Mutations at the interface of an antibody Fv with a bacterial target

An aspartate in a loop of the target, held by a salt bridge and hydrogen bonds from the antibody, marks the edge of a site made mostly of strands. The target is a haemolysin-type calcium binding-related domain-containing protein from Gammaproteobacteria. None of these antibodies has been made or assayed; all structures and binding effects are predictions.

Target sequence: MFSFSWVIGSGDGAQGGSTDDVQIEKVLDKVELILDRSGSVTLDVIDGGELGPESLQVETESGKSVISLGENTNDDYVVRTFTSRSVHDEKVLILGNEWDSKLVCEDSALVKAIVKEFLSTGNVSRDVLS

Starting Fv: VH: EVQLVQSGAEVKKPGESLKISCKGSGYTNKYDGIAWVRQMPGKGLEWMGMIAPYDSTTRYSPSFQGQVTISADKSITTAYLQWSSLKASDTAMYYCARMLVLPFRAKQYWGQGTLVTVSS VL: DIVMTQTPLSSPVTLGQPASISCRSSQSDNEFLLHLYISWLQQRPGQPPRLLIYKASRRASGVPDRFSGSGAGTDFTLKISRVEAEDVGVYYCMQNLQYPPTFGGGTKVEIK

Folding the sequences together gives this model.
């Protein structure tokens, strides 16, 4: 079971909301909107087990996304991210924060696939988020 | 298990320099930041700033910009808070805290604190 | 800076009775996200702060279920269903939505 929170845009014109009535199509619609504009979407696991993924977040600006999955493990709370295989080391500004370009995903289809996998399985492949 | 161990208490005079440390262990997430928080005697908590381990950049609270220097060693196991010239008003307890990457800023682990006393 | 206003400042409580602590944010922009970035901290006498609640309502590991958090928008609440002697201390809310992170002024819980 999931909780879904979103923001579309930034500053004074931003719109957003949250709901515990999660429908895959409506989540993917918001993902499309942040990929086309800017903003963030967050999925949180409600009443999950004590271990495993608890949250997925996508933050996007100008078609550039940072994707993070938060996970409870026996030892620590771990964040798994998208990592580019082959980029130069530089900074990318996304929603007011600077990120290493290695963490930035520019593949919109992949972002949507990640969100869909998380909604379907409660996880994402470690080949994709490591 | 995540642990943050701070350097011992310090007694100093106004005008002296000081560098205190916070050593972390048990980290599994290299994208956590190390923050410094001040607690003046009998007062609440004040955010001073944070060093981000992924690029070693430091971001200060406006109230502390230019007042202190926050740094870390290259392995990002030890963070530092330093003053070039202490004032009596710097007398406080100083905590370090491990903060998760910005999207998941809700999780925190705290050090035991370092008492700094600055008096004539 | 976002101001976090806590009430009450002091909460003397009979052992075994409930306590309720309120925290209100001065910031209304992006208020629909604020709950993702609200934490509650406990500071027992002579000890460092300890995370109790994150994302407004999630208990940190090892926190007893007598502690619960709730809230949305700009208003948040920490409840202790049955106060025990070990719960004496100062409780802080904290926001980390907008830089710099800011803390509430604290609420002292004590046994009367």
């Amino acid at each position: 079971m999931f909780s879904f929170s979103w923001v579309i845009g930034s500053g004074d014109g931003a719109q957003g909301g949250s709901t515990d009535d999660v429908q895959i199509e409506k989540v993917l619609d918001k993902v499309e909107l942040i990929l086309d504009r800017s903003g963030s979407v967050t999925l949180d696991v409600i009443d999950g087990g004590e271990l495993g993924p608890e949250s997925l977040q996508v933050e996007t600006e100008s078609g550039k996304s940072v994707i993070s999955l938060g996970e409870n493990t026996n030892d620590d709370y771990v964040v798994r991210t998208f990592t580019s295989r082959s980029v130069h080391d530089e900074k990318v500004l996304i929603l007011g924060n600077e990120w290493d370009s290695k963490l930035v995903c520019e593949d919109s289809a992949l972002v949507k696939a990640i969100v869909k996998e998380f909604l379907s399985t409660g996880n994402v492949s470690r080949d994709v988020l490591s | 298990e995540v642990q943050l161990v701070q350097s011992g208490a310090e007694v100093k005079k106004p005008g002296e320099s000081l560098k205190i440390s916070c050593k972390g262990s048990g980290y599994t997430n290299k994208y956590d930041g190390i923050a410094w928080v001040r607690q003046m005697p009998g007062k609440g908590l004040e955010w001073m700033g944070m060093i981000a381990p992924y690029d070693s950049t430091t971001r200060y609270s406006p109230s502390f910009q230019g007042q202190v220097t926050i740094s870390a060693d290259k392995s990002i196991t030890t963070a530092y808070l330093q003053w070039s010239s202490l004032k009596a008003s710097d007398t406080a307890m100083y905590y370090c805290a491990r903060m998760l990457v910005l999207p998941f800023r809700a999780k925190q682990y705290w050090g035991q604190g370092t008492l700094v006393t600055v008096s004539s | 800076d976002i101001v976090m206003t806590q009430t009450p400042l002091s909460s003397p409580v009979t052992l075994g009775q409930p306590a309720s602590i309120s925290c209100r944010s001065s910031q209304s922009d992006n208020e629909f996200l604020l709950h993702l970035y609200i934490s509650w901290l406990q500071q027992r006498p002579g000890q460092p702060p300890r995370l109790l609640i994150y994302k407004a309502s999630r208990r940190a590991s090892g926190v007893p279920d007598r502690f619960s958090g709730s809230g949305a928008g700009t208003d948040f609440t920490l409840k202790i269903s049955r106060v025990e002697a070990e719960d004496v201390g100062v409780y802080y809310c904290m926001q980390n939505l907008q830089y710099p992170p800011t803390f509430g002024g604290g609420t002292k819980v004590e046994i009367k």

Numbering is sequential along each chain and follows no antibody scheme. Each round mutates the parent sequence, meaning the best design so far, and is compared with it.

Round 1 combines heavy-chain T28Y (CDR-H1), L102I and F104Y (CDR-H3) with light-chain L36N (CDR-L1). Heavy-chain T28 hydrogen-bonds to target D76, the loop aspartate; heavy-chain L102 has no stable partner, and F104 lies against target S55, S68, L69, G70 and V79. Light-chain L36 rests on target T42. Predicted affinity decreases. The isoleucine reaches target V79 and W99 and the asparagine hydrogen-bonds to target T42, but neither tyrosine engages firmly, which may outweigh those additions.

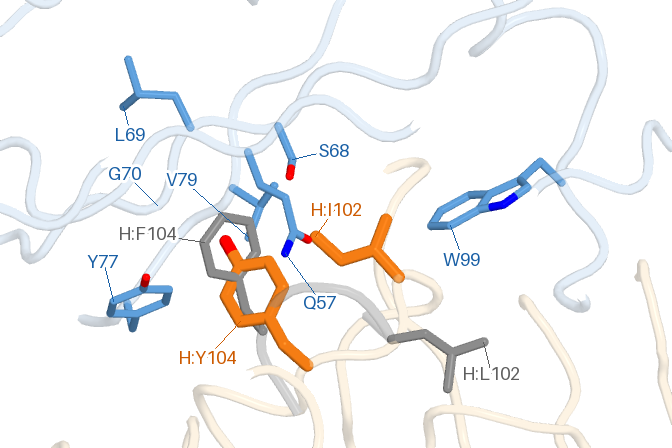
Heavy-chain F104Y and L102I near target S68, V79 and W99, with old side chains gray, new ones orange and target residues blue. Dashes in these pictures mark polar contacts in a single prediction; some don't hold up in repeat predictions, and the text doesn't count them.

Round 2 makes heavy-chain Y31F (CDR-H1), R59K (CDR-H2), V101L and L102I (CDR-H3). Of the old residues, the tyrosine contacts target L103 and the valine grazes target W99. The prediction is essentially unchanged, and the parent sequence stays. The phenylalanine covers target V79, T81 and L103, and the isoleucine meets target S68, V79 and W99. These conservative changes appear tolerated together, though the added packing brings no evident benefit.

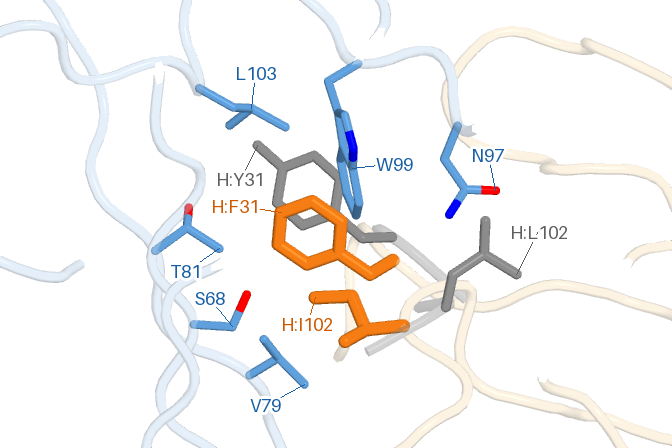
Heavy-chain L102I and Y31F near target V79, T81, W99 and L103.

Round 3 introduces heavy-chain D55Y (CDR-H2), L102F and F104N, with light-chain L33K (CDR-L1). Heavy-chain D55 forms a salt bridge with target K91, heavy-chain F104 covers the strand around target L69, and light-chain L33 touches target V7. The calculation strongly disfavors the set and finds no reliable pose. Losing an ion pair while making hydrophobic contact residues polar is a plausible cause.

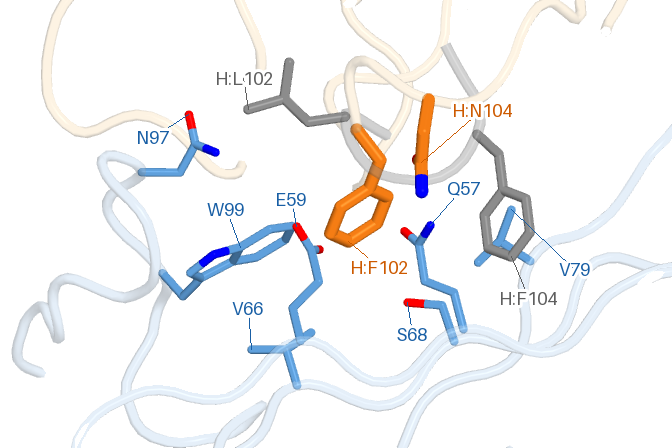
Heavy-chain F104N and L102F, overlaid on the parent pose, near target S68, V79 and W99.

In round 4, heavy-chain Y27K and T28N in CDR-H1 accompany F104Y and K107F in CDR-H3. Heavy-chain Y27 brushes target D76, the threonine bonds to it, the phenylalanine lies on the strands, and the lysine rests against target Y77. The result is a large predicted loss. The variant cannot be placed with confidence, so contacts cannot identify the cause.

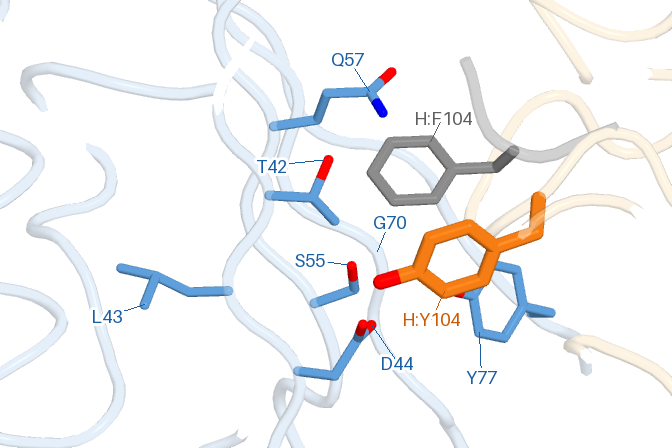
Heavy-chain F104Y, overlaid on the parent pose, near target S55, Q57 and Y77.

Round 5 tests heavy-chain Y31N alone, replacing the ring that touches target L103. It comes out behind in the prediction. The asparagine hydrogen-bonds to the backbone of target V79, but heavy-chain R98 loses its salt bridge to target D76, and light-chain L36 leaves target T42. The cost may lie in these shifts elsewhere.

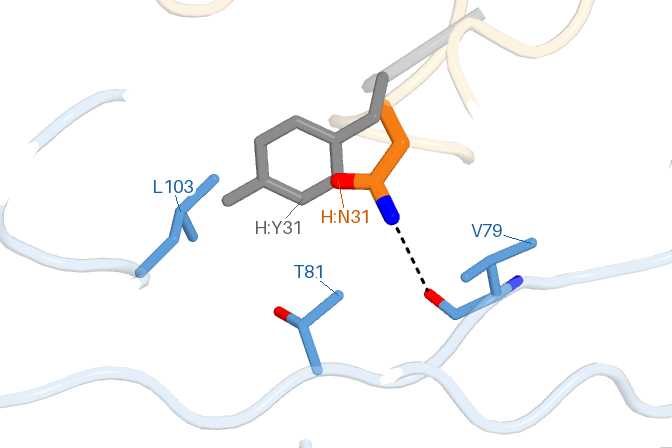
Heavy-chain Y31N near target V79, T81 and L103.

Round 6 joins heavy-chain T28N, N29S and K107W to light-chain F32V (CDR-L1). The original heavy-chain residues lie along target D76 to V79, while light-chain F32 covers target V7, Q15 and G16. Predicted affinity decreases sharply, and no dependable pose emerges. Valine may be too small to cover the flat patch at the target glycine, although the other mutations could equally be responsible.

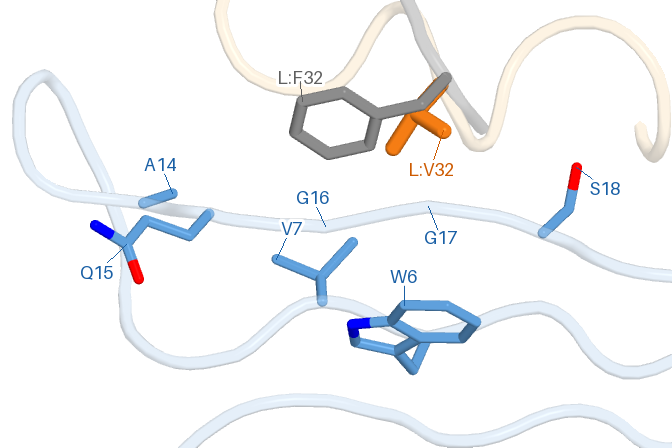
Light-chain F32V, overlaid on the parent pose, near target V7, Q15 and G16.

Round 7 makes only heavy-chain K107S, shortening the side chain that leans on target Y77. The calculation shows no real preference, and the parent sequence is kept. Serine makes no lasting contact. Heavy-chain F104 loses some packing while heavy-chain Y31 gains a hydrogen bond to target T81, so the changes may cancel.

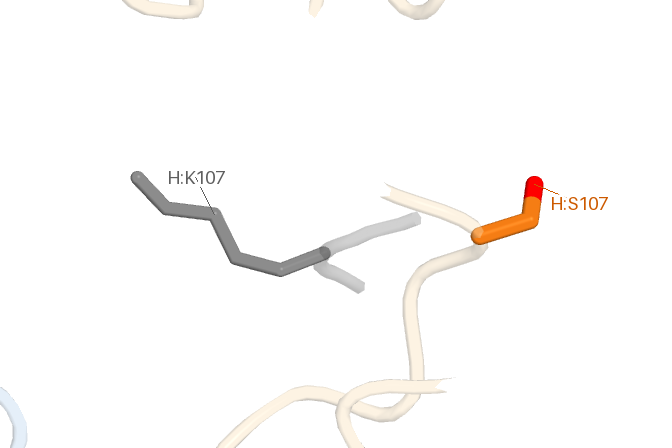
Heavy-chain K107S, with the parent overlaid on the new pose and no target residue close enough to draw.

Round 8 isolates heavy-chain T28Y, exchanging the threonine that bonds to and rests on target D76. This gives a predicted loss. Tyrosine finds no stable partner, which suggests that its long ring cannot put a hydroxyl where the compact threonine does.

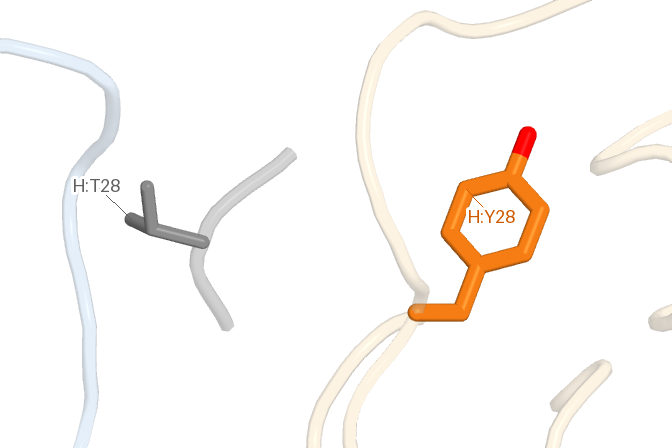
Heavy-chain T28Y, with the parent overlaid on the new pose and no target residue within drawing range.

Round 9 changes only the leucine against target T42, through light-chain L36Q. The mutation is strongly disfavored by the calculation, and the pose becomes uncertain. Leucine probably suits the methyl group of the target threonine, whereas an amide is costly to bury. The loss in round 1, which includes asparagine here, is compatible with that reading.

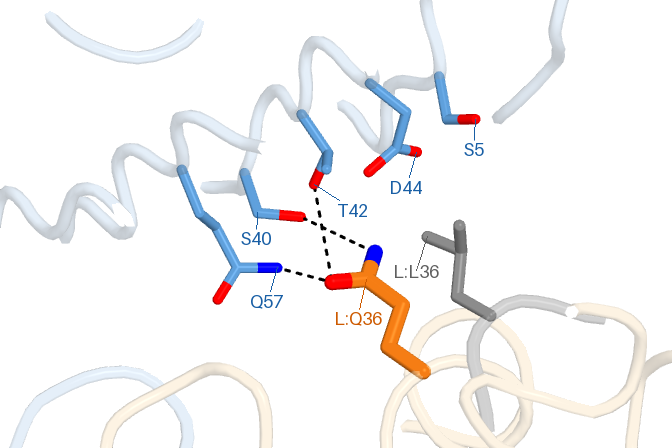
Light-chain L36Q near target S5, S40, T42 and D44.

Round 10 combines heavy-chain Y31N, T57N (CDR-H2), P103L (CDR-H3) and K107S. The tyrosine touches target L103, the threonine has no stable contact, the proline meets target Q57, E59 and W99, and the lysine meets target Y77. There is a large predicted gain, and this variant becomes the parent sequence. The new leucine settles on target S68 and V79, and heavy-chain R105 forms a salt bridge with target E59, although heavy-chain F104 gives up several contacts. The asparagines only skim the target, and the serine stays free. Replacing proline may let CDR-H3 reseat, but that mutation is not tested alone. Heavy-chain Y31N and K107S, respectively unfavorable and neutral by themselves, are carried forward with the rest.

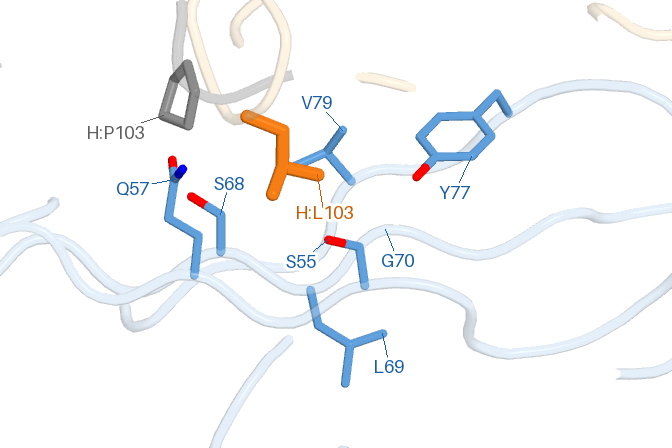
Heavy-chain P103L near target Q57, S68 and V79.

Round 11 makes heavy-chain R59Y, L102G and F104Y, plus light-chain Y54M in the framework. The arginine grazes target N97, the leucine now lies on target V79 and W99, the phenylalanine contacts target Y77, and the light-chain tyrosine hydrogen-bonds to target E54. The variant comes out far behind in the prediction. The new tyrosines reach target K91 and S55, but glycine retains little contact, and target E54 loses both that hydrogen bond and its salt bridge to light-chain K55. Either deficit could contribute.

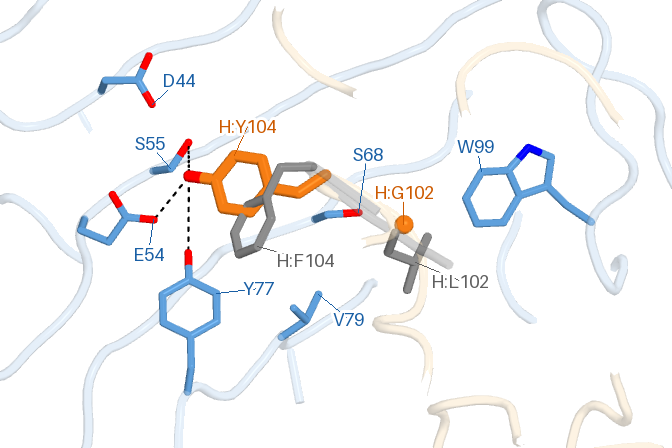
Heavy-chain F104Y and L102G near target S55, Y77, V79 and W99.

Round 12 pairs heavy-chain N29S and L102G with light-chain Y99F and P101F (CDR-L3). The asparagine bonds to the backbone of target Y77 and V79, the leucine covers target V79 and W99, and neither light-chain residue has a steady partner. Predicted affinity decreases greatly. Serine keeps only the bond to target V79, glycine makes no stable contact, and the salt bridge to target E59 disappears. Glycine may both remove packing and loosen CDR-H3.

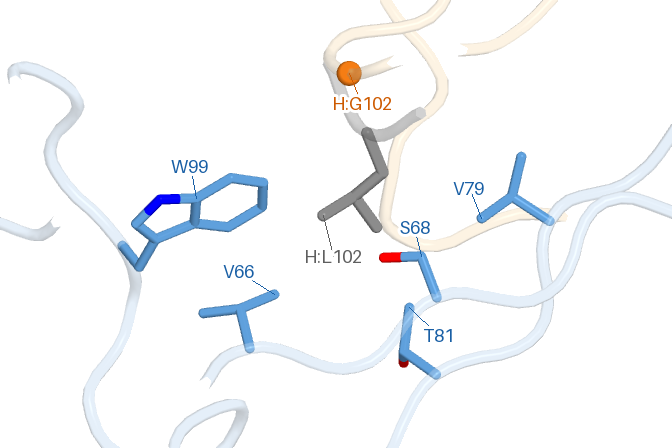
Heavy-chain L102G near target V66, V79 and W99.

Round 13 tries heavy-chain D55N, L102G and R105Y with light-chain Y99F. The aspartate lightly touches target K91 and E98, the leucine sits on target V79 and W99, and the arginine pairs with target E59. A large predicted loss follows. Heavy-chain N55 and Y105 hydrogen-bond to target D100 and Y77, respectively, apparently without repaying the lost packing and charge pair. Every variant carrying heavy-chain L102G fares poorly, though none isolates it.

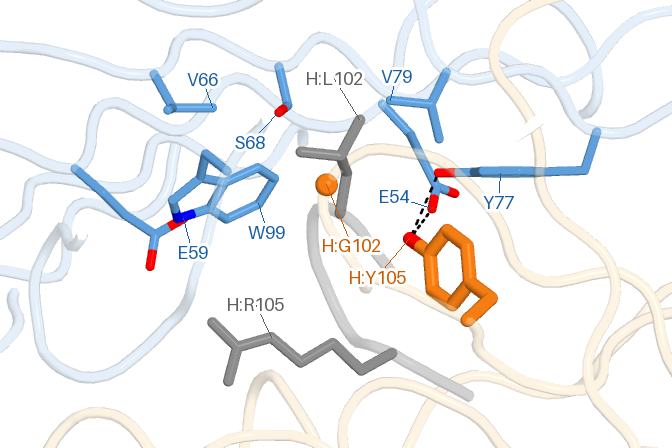
Heavy-chain L102G and R105Y near target E59, Y77, V79 and W99.

Round 14 introduces heavy-chain N29E, R59Y and Y109F (CDR-H3), with light-chain R58Q (CDR-L2). Heavy-chain N29 bonds to the target backbone, R59 grazes target N97, and heavy-chain Y109 bonds to target D76. Light-chain R58 engages target E54 and the backbone of target V45. The calculation heavily disfavors the combination. None of the replacements holds the target firmly, so lost polar bonds are a likely cause, perhaps compounded by a more negative binder facing an acidic surface.

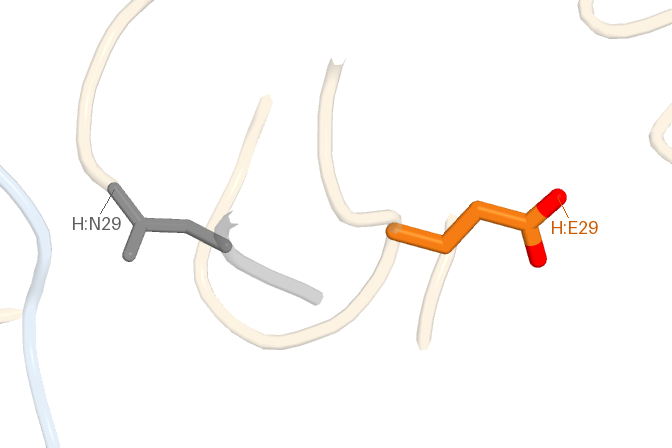
Heavy-chain N29E, with the parent overlaid on the new pose and no target residue near enough to show.

Round 15 makes heavy-chain D32Y alone, at a CDR-H1 position with no stable target contact. Predicted affinity increases, and the mutation enters the parent sequence. Tyrosine hydrogen-bonds to target D76 and the backbone of target Y77. Heavy-chain N29 releases its backbone bonds, while K30 and N31 of the same loop bond to the backbone of target S130 and V79, respectively. The gain probably reflects a longer, neutral hydrogen-bond donor replacing a negative charge near an acidic loop.

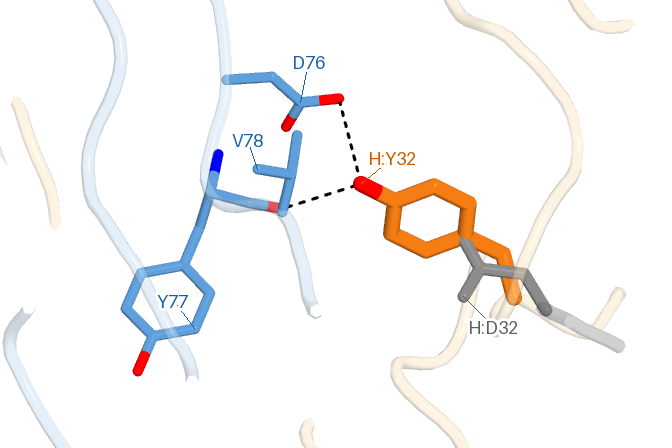
Heavy-chain D32Y near target D76, Y77 and V78.

Round 16 tests heavy-chain Y27N, replacing a ring that only brushes target D76. The variant comes out behind in the prediction. Asparagine has no steady partner, and heavy-chain D55 is no longer close to the like charge of target E98. These contacts do not explain the loss; the ring may help shape CDR-H1.

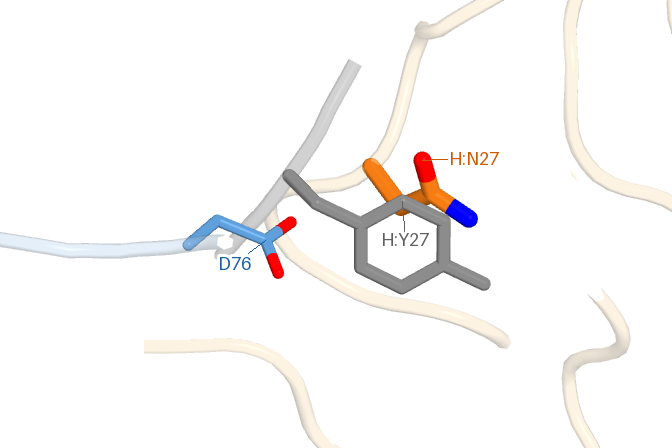
Heavy-chain Y27N near target D76.

Round 17 combines heavy-chain N31F and L103P with light-chain D29L and N30L (CDR-L1). Heavy-chain N31 bonds to the backbone of target V79, heavy-chain L103 contacts target Q57, S68 and V79, and the light-chain pair makes little contact. The predicted loss is large. Phenylalanine adds packing but forfeits the backbone bond, proline meets target Q57 and Y77 while leaving S68 and V79, and heavy-chain Y32 loses its bond to target Y77. This fits a preference for leucine over proline without proving it.

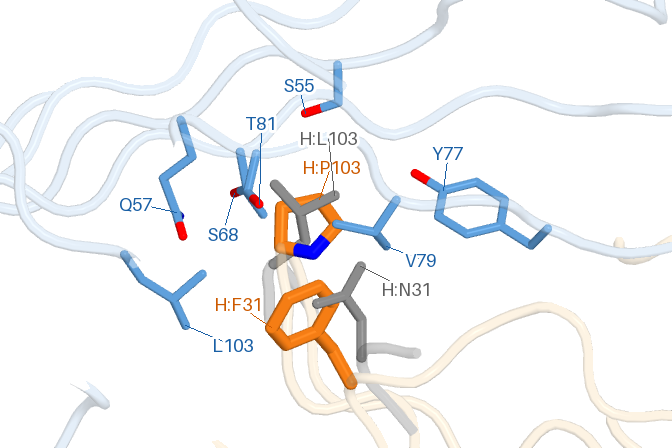
Heavy-chain L103P and N31F near target Q57, S68, V79 and T81.

The best design is that of round 15, which carries heavy-chain Y31N, D32Y, T57N, P103L and K107S. It comes out far ahead of the start in the prediction, with a confidently modelled interface.

Final Fv: VH: EVQLVQSGAEVKKPGESLKISCKGSGYTNKNYGIAWVRQMPGKGLEWMGMIAPYDSNTRYSPSFQGQVTISADKSITTAYLQWSSLKASDTAMYYCARMLVLLFRASQYWGQGTLVTVSS VL: DIVMTQTPLSSPVTLGQPASISCRSSQSDNEFLLHLYISWLQQRPGQPPRLLIYKASRRASGVPDRFSGSGAGTDFTLKISRVEAEDVGVYYCMQNLQYPPTFGGGTKVEIK

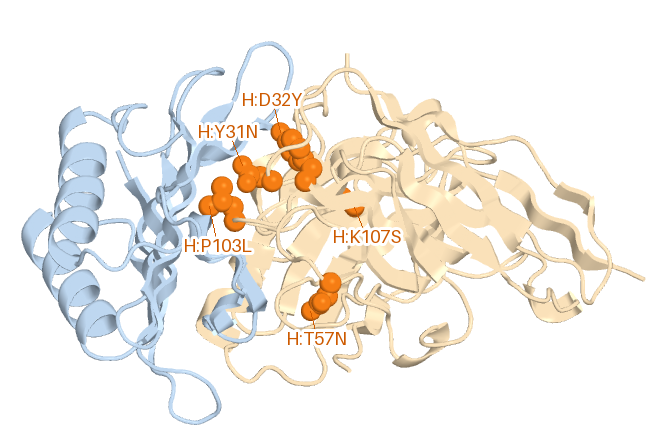
The final complex, with the target pale blue, the binder pale orange and side chains that differ from the start as orange spheres.

The predictions favor a hydrophobic CDR-H3 over target Y77, V79 and W99, with leucines at heavy-chain 100, 102 and 103 and phenylalanine at 104. They also favor nonpolar light-chain F32, L33 and L36 over target V7 and T42. Around this packing, the acidic residues take cations and hydrogen-bond donors: heavy-chain Y32 and R98 for target D76, heavy-chain R105 for target E59, and light-chain K55 and R58 for the patch at target D44 and E54. Single mutations most directly support heavy-chain Y27, T28 and Y32 and light-chain L36.

The predictions argue against tyrosine at heavy-chain 28, asparagine at heavy-chain 27 and glutamine at light-chain 36. On the weaker evidence of combined mutations, they also disfavor glycine at heavy-chain 102, proline at 103, polar groups at 104, and removal of the arginines that meet the target's glutamates.